Biochemist: The target is an HAD hydrolase family protein from Bacteroidota.

Target sequence: MKNYREAFRCVRGFAFDVDGVLTNGTVHVNARGEILRDVNSRDACALRVAMQAGYPVAIISDVHETGLARYCELLGLPGFSELRELRWGKVSVYQMVCEKVDALMNFCENEGLLPADILYMGDDIPDYGPMRWVGMPTCPADASREVLSVAKYVSPCPGGAGCVRDVVEQVLRLQGEWPLVAEEWL

Starting binder: SPALEAFLKKAEEMSEQLREKGFSEEDIKLVWRSVNFVINKQGPKLSDKDIDYMERIFLSFLNR

Predicted structure:
Amino acid sequence: MKNYREAFRCVRGFAFDVDGVLTNGTVHVNARGEILRDVNSRDACALRVAMQAGYPVAIISDVHETGLARYCELLGLPGFSELRELRWGKVSVYQMVCEKVDALMNFCENEGLLPADILYMGDDIPDYGPMRWVGMPTCPADASREVLSVAKYVSPCPGGAGCVRDVVEQVLRLQGEWPLVAEEWL
Amino acid sequence: SPALEAFLKKAEEMSEQLREKGFSEEDIKLVWRSVNFVINKQGPKLSDKDIDYMERIFLSFLNR
């Protein structure tokens, strides 16, 4: 289990589940039946840093409603869409699919990536297949038993509490792409 | 096409190598799902670059 640092050095792209990874798995439903989700600012910062450094990012969900694009916008991912102006590069990686691994295959083909290049974070049974497929399967601290059994790295942070920031920051630091001084942000 | 047929024969050999390394039949099915995804998406436009990509998918699992 301590070989994950070498695998982190191989990561060229990131893919994340939403509920239970970017969130704690709880959704809020208002009086109009709309699903609301929290945005973790540390995760959003890390994703923005990764995109600015040129790492492709996919957000993959089996959500039942059309709010995912706005949720990704609040995470700071609109810049991701702007980076992919080519016709098939304009396909949003925010796919609502029955099989999450198909979204990963589409993401990889569009970006010219191999399974070995992908860090995926999932938390529950639907993530098992995707996690078997990618080269760097990861999960938050509170992931299901099945997911824990296949993860190469388990974040000490639970879902919605910085687990995305944890893996993104580690990868970028190991690859020399994380901003190291405050002046780089000026 | 002859290039695709040659690849598919090689892919069967690589599937056997995956079994020898301890990959489950479910894992091997997942690798084949990747390959079939590329074949179906490209259709008649399937190129030598696509065949190389599919081979590299198999190799990415063999190198784990």
């Amino acid at each position: 289990m301590k070989n994950y640092r070498e695998a982190f050095r191989c990561v060229r792209g990131f893919a994340f589940d939403v509920d239970g990874v970017l969130t704690n798995g709880t959704v809020h439903v208002n009086a109009r039946g709309e699903i609301l989700r929290d945005v973790n600012s540390r995760d959003a910062c890390a994703l923005r840093v990764a995109m600015q450094a040129g790492y492709p990012v996919a957000i993959i969900s089996d959500v039942h409603e059309t709010g995912l694009a706005r949720y990704c916008e609040l995470l700071g991912l609109p810049g991701f869409s702007e980076l992919r102006e080519l016709r098939w590069g304009k396909v949003s990686v925010y796919q609502m699919v029955c099989e999450k691994v198909d979204a990963l295959m589409n993401f990889c083909e569009n970006e010219g990536l191999l399974p070995a290049d992908i860090l995926y974070m999932g938390d529950d049974i639907p993530d098992y297949g995707p996690m078997r497929w990618v080269g760097m399967p990861t999960c938050p601290a509170d992931a299901s038993r099945e997911v824990l059994s296949v993860a190469k790295y388990v974040s000490p942070c639970p879902g919605g509490a910085g687990c995305v920031r944890d893996v993104v920051e580690q990868v970028l630091r190991l690859q020399g792409e994380w901003p190291l001084v405050a002046e780089e942000w000026l | 096409s002859p290039a695709l047929e040659a690849f598919l024969k090689k892919a069967e050999e690589m599937s056997e190598q995956l079994r020898e390394k301890g990959f489950s039949e479910e894992d091997i099915k997942l690798v084949w799902r990747s390959v079939n995804f590329v074949i179906n998406k490209q259709g008649p436009k399937l190129s030598d670059k696509d065949i190389d990509y599919m081979e590299r998918i198999f190799l990415s699992f063999l190198n784990r």

Structural biologist: All structures and effects on binding here come from computation, not from measurement.

Biochemist: The first trial combines Y53W and F61N. What happens?

Structural biologist: The modelled interaction gets much weaker. In the binder's third helix, Tyr53 packs against the target's Glu109, Leu113 and Leu114 and hydrogen-bonds to the Leu113 backbone, while Phe61 covers target Pro115 and Trp133. The mutant has no reliable pose, so neither mutation can be singled out.

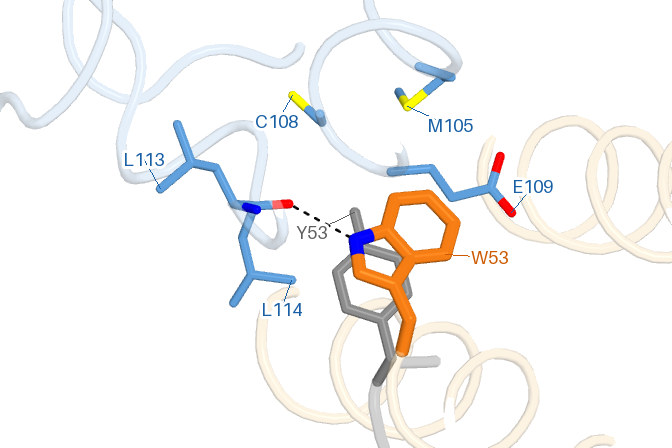
Y53W near target Glu109, Leu113 and Leu114, with the old side chain gray, the new one orange and target residues blue. Throughout, dashed lines are the polar contacts of just the one model drawn; a bond that most other predictions lack is treated as absent in the text.

Biochemist: What about Y53F with R64I?

Structural biologist: The pair underperforms badly in silico. Phe53 lacks the hydroxyl for that hydrogen bond and shifts toward target Met105 and Cys108. Arg64, at the binder's tail, hydrogen-bonds to the target backbone at Arg132, Trp133 and Val134, whereas isoleucine makes no lasting contact.

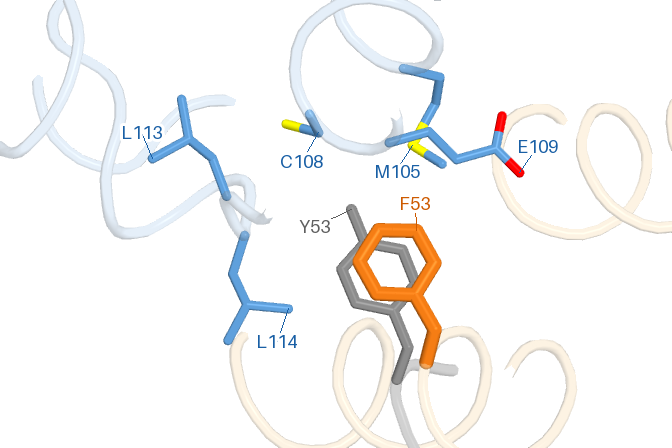
Y53F beside target Met105, Cys108, Glu109 and Leu113.

Biochemist: And D27N with I57A?

Structural biologist: The modelled interaction weakens sharply, leaving no dependable pose. Asp27, in the binder's second helix, forms a salt bridge with target Arg132, and Ile57, in the third, rests on target Pro115. Losing either the charge or the hydrophobic bulk could be responsible.

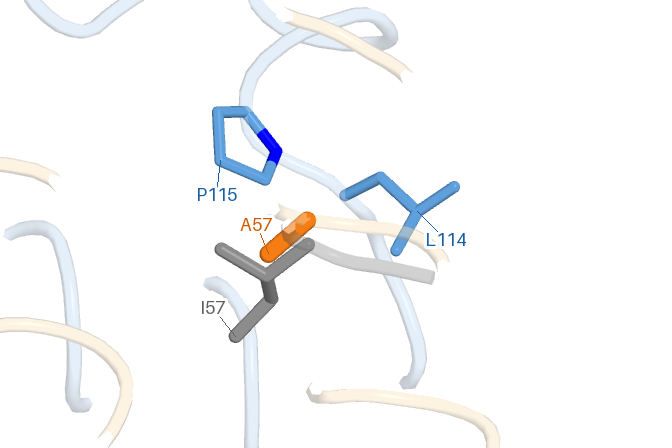
I57A next to target Leu114 and Pro115.

Biochemist: How does R33A fare?

Structural biologist: It underperforms in silico. From the second helix, Arg33 makes a salt bridge with target Asp102 and lies against Met105. Alanine only grazes Met105, so both charge and reach probably matter.

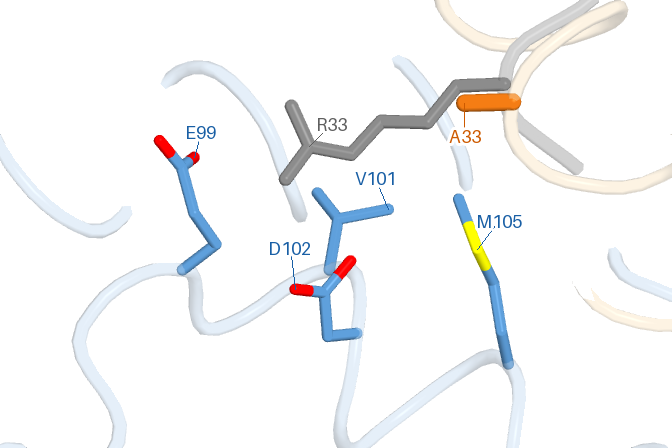
R33A with target Asp102 and Met105.

Biochemist: What does Y53F do alone?

Structural biologist: The modelled interaction gets weaker. The ring again moves toward target Met105 and Cys108, losing the hydrogen bond to Leu113, which suggests the hydroxyl holds it in place. The drop is smaller than with R64I included, so the binder's Arg64 likely contributes too.

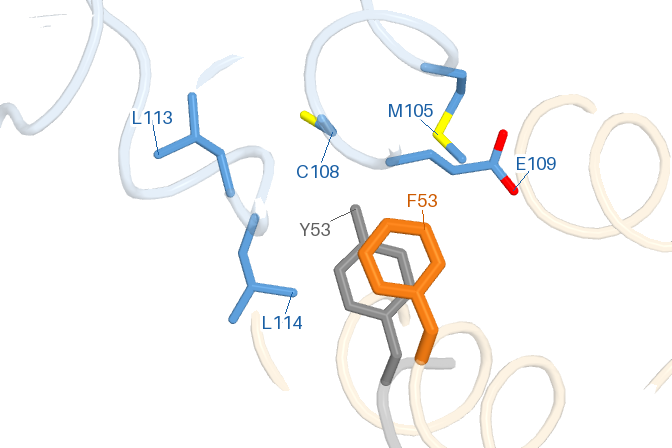
Y53F among target Met105, Cys108, Glu109, Leu113 and Leu114.

Biochemist: Next comes F61T.

Structural biologist: That underperforms the starting design in silico. Threonine keeps no steady hold on the target, and is presumably too short and polar to replace a ring against Pro115 and Trp133.

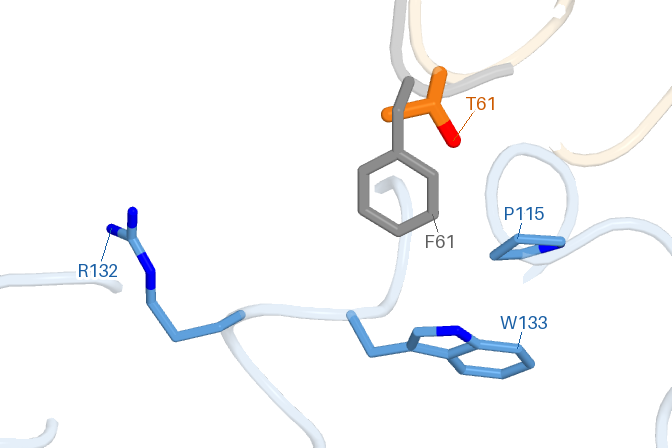
F61T near target Pro115 and Trp133.

Biochemist: What about F37L with Q42R?

Structural biologist: The modelled interaction gets stronger, and this becomes the running best. Both sit in the second helix. Phe37 touches target Met105 and Asn106, while leucine keeps only Asn106. Arginine turns Gln42's hydrogen bond with target Glu109 into a salt bridge. That charge pairing is a plausible cause, but neither mutation is tested alone.

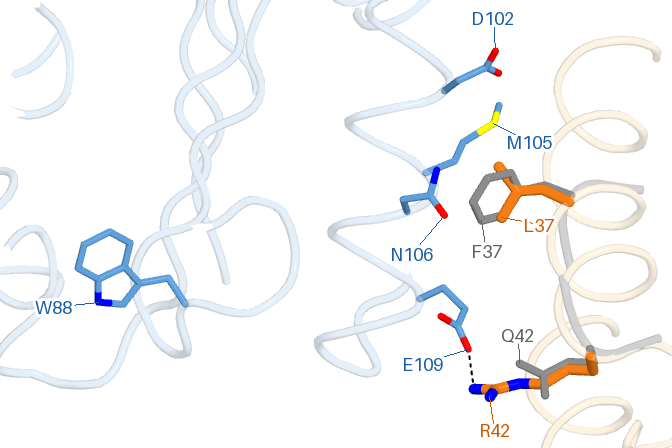
F37L and Q42R with target Met105, Asn106 and Glu109.

Biochemist: On that background, how do F61Y and N63V do?

Structural biologist: They underperform the running best in silico. Tyr61 retains the packing and adds a hydrogen bond to the backbone of target Trp133, but the binder's Ser34 loses its own bond to that residue. Position 63, late in the third helix, has no steady target contact either way. The cause stays uncertain.

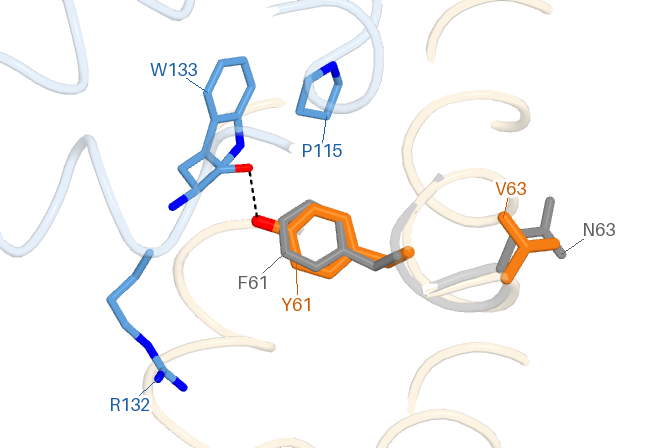
F61Y and N63V, with target Pro115, Arg132 and Trp133.

Biochemist: And F61L?

Structural biologist: The modelled interaction gets weaker. Leucine reaches target Pro115 but not Trp133, and the binder's Ser34 again loses its hydrogen bond. Being hydrophobic is apparently not enough here.

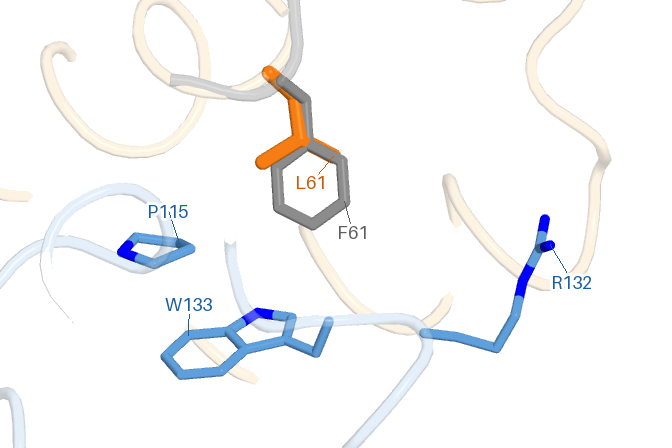
F61L beside target Pro115 and Trp133.

Biochemist: The next trial pairs D27Q with L30H.

Structural biologist: In silico, it underperforms by a wide margin. Gln27 offers target Arg132 a neutral hydrogen bond in place of the salt bridge. A helical turn along, Leu30 lies on target Trp133, whereas histidine sits against Val101 and Met105. Both the lost charge and a polar ring in a greasy patch may hurt.

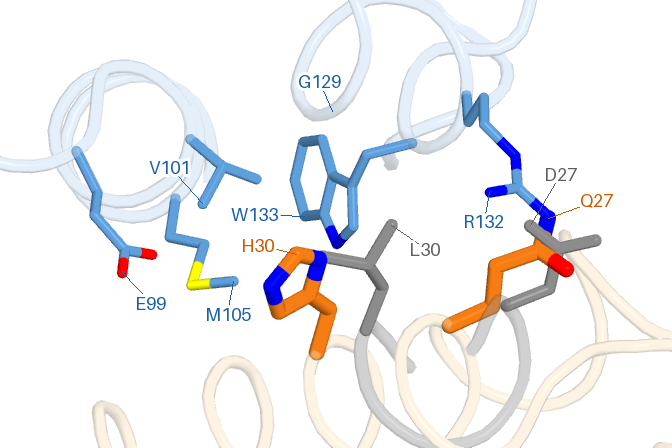
L30H and D27Q with target Val101, Met105, Arg132 and Trp133.

Biochemist: What happens with S34W and I57W?

Structural biologist: The modelled interaction becomes far weaker. Ser34, in the second helix, nestles against target Met105 and Trp133 and hydrogen-bonds to the latter; tryptophan keeps only Met105. Trp57 still meets target Pro115, but the binder's Arg64 loses its bonds to the Trp133 and Val134 backbone. The bulky rings may crowd the interface.

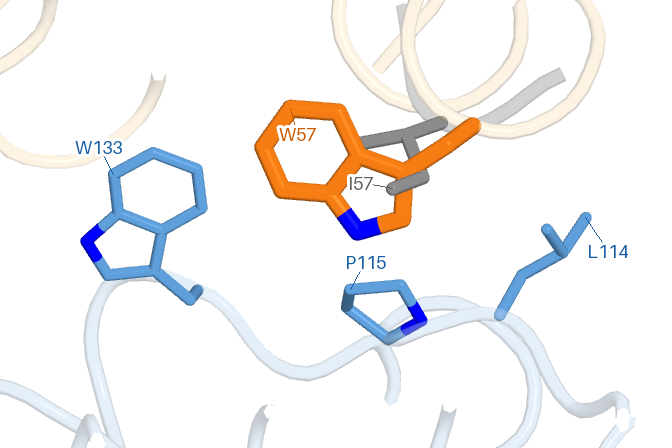
I57W near target Leu114, Pro115 and Trp133.

Biochemist: And S34D with S60A?

Structural biologist: This also underperforms heavily in silico, with no trustworthy pose. Ser60, in the third helix, only brushes target Pro115 and Ala116. I suspect Asp34 more, since burying a charge against target Met105 and Trp133 would be costly, but the trial cannot separate them.

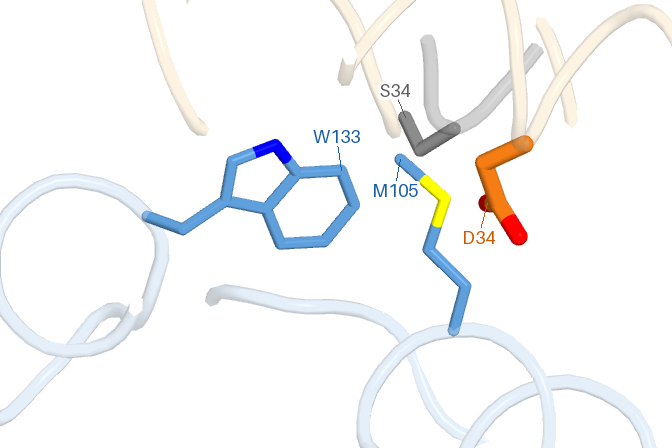
S34D beside target Met105 and Trp133.

Biochemist: How about D27E with F61Y?

Structural biologist: The modelled interaction gets weaker. Glu27 keeps the charge, yet only leans on target Arg132 without a salt bridge, so length may matter. Tyr61 again bonds to the backbone of target Trp133, now without packing on it, and the binder's Ser34 loses its hydrogen bond.

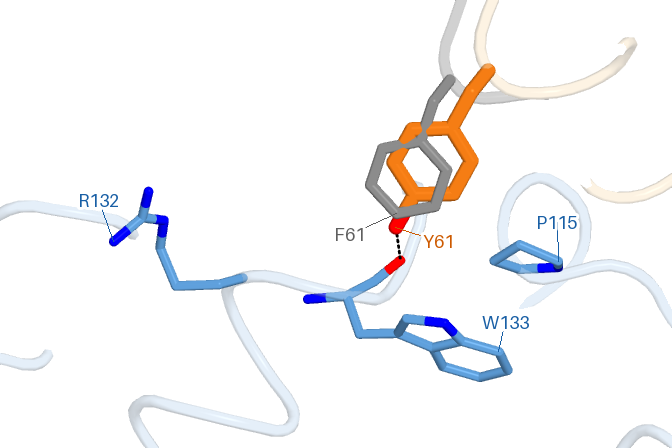
F61Y with target Pro115, Arg132 and Trp133.

Biochemist: What does D50H do?

Structural biologist: It outperforms the running best in silico and takes its place. Asp50, in the third helix, puts a negative charge near target Glu109. Histidine hardly touches Glu109, so the gain probably comes from relieving repulsion. Nearby, the binder's Val38 now packs on Glu109, and its Lys41 regains a hydrogen bond to target Asn106.

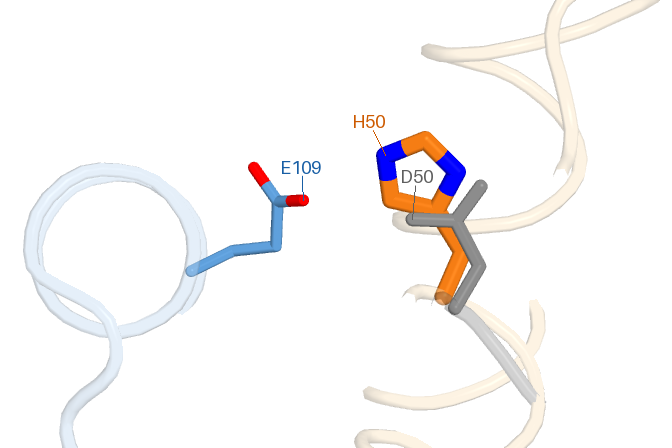
D50H near target Glu109.

Biochemist: With that carried forward, what about Y53W and R64P?

Structural biologist: The modelled interaction gets much weaker. Tyr53 now bonds to the target backbone at Glu109 and Leu113. Tryptophan keeps the Leu113 bond but loses the other, along with packing on Leu113 and Leu114. Proline gives up all of Arg64's hydrogen bonds to the target. Either loss could account for it.

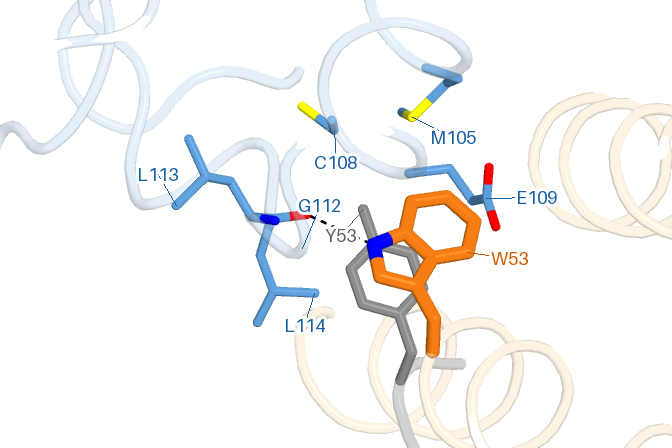
Y53W among target Cys108, Glu109, Gly112, Leu113 and Leu114.

Biochemist: And I57M?

Structural biologist: It underperforms in silico. Methionine touches target Trp133 as well as Pro115, but the binder's Ser34 loses its bond to Trp133 and its Ser60 leaves Pro115. The longer side chain may disturb its neighbours.

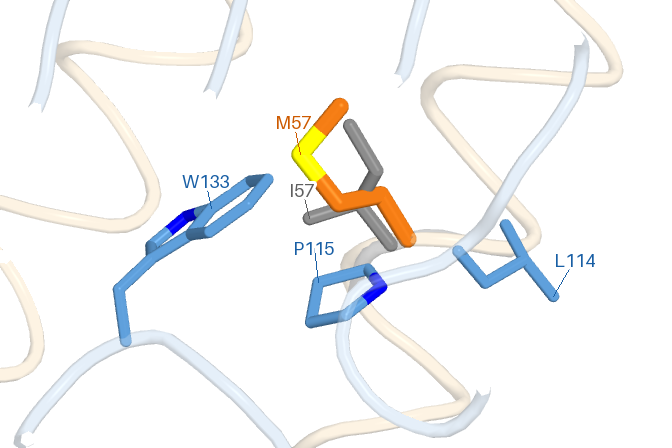
I57M next to target Pro115 and Trp133.

Biochemist: How does K41L fare?

Structural biologist: The modelled interaction weakens. From the second helix, Lys41 hydrogen-bonds to target Asn106 and Asn110 and forms a salt bridge with Glu109. Leucine can do neither and scarcely reaches this polar patch, which likely explains the drop.

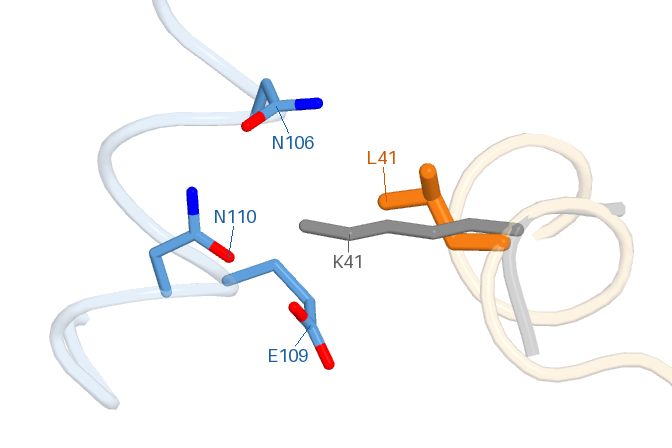
K41L with target Asn106, Glu109 and Asn110.

Biochemist: What about L30K with F61I?

Structural biologist: They underperform severely in silico, and no convincing pose emerges. Leu30 packs on target Val101, Arg132 and Trp133, so lysine would bring a charge into a largely hydrophobic spot beside a positive arginine. Isoleucine also removes the binder's ring from target Pro115 and Trp133. Both may contribute.

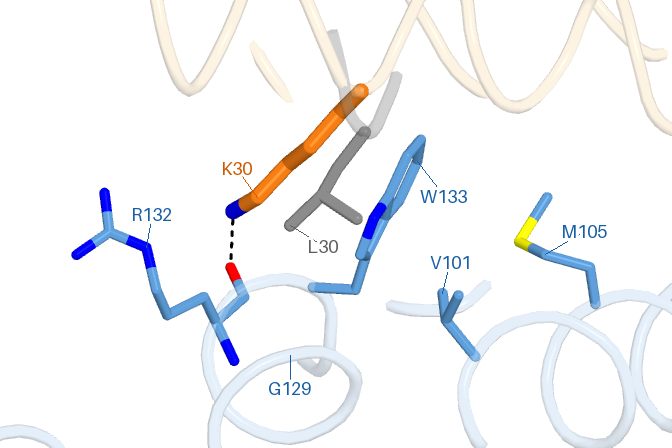
L30K near target Val101, Arg132 and Trp133.

Biochemist: Which design comes out best overall?

Structural biologist: The one carrying F37L, Q42R and D50H. Its modelled interaction is far stronger than the starting design's, and its interface is confidently predicted.

Final binder: SPALEAFLKKAEEMSEQLREKGFSEEDIKLVWRSVNLVINKRGPKLSDKHIDYMERIFLSFLNR

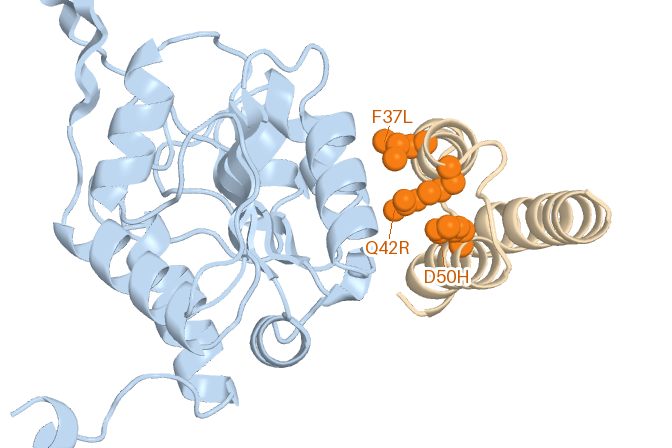
The final complex, with the target pale blue, the binder pale orange and side chains that differ from the start as orange spheres.

Biochemist: So what does this target want from a binder?

Structural biologist: The predictions favor a snug fit over the target's Val101, Met105, Pro115 and Trp133. Single mutations support the binder's Ile57 and Phe61 there. Paired ones suggest, less firmly, a hydrophobic Leu30 and a small, neutral Ser34. Extra bulk at 34 or 57, or a charge at 30 or 34, appears only in designs that underperform.

Around that patch, the predictions favor complementary charges: binder Arg33 for target Asp102, Lys41 and probably Arg42 for target Glu109, and probably Asp27 for target Arg132. An acid at binder position 50, close to Glu109, is best avoided. They also favor side chains that hydrogen-bond to the target's exposed backbone, with the binder's Tyr53 reaching Glu109 and Leu113, and its Arg64 reaching the stretch from Arg132 to Val134.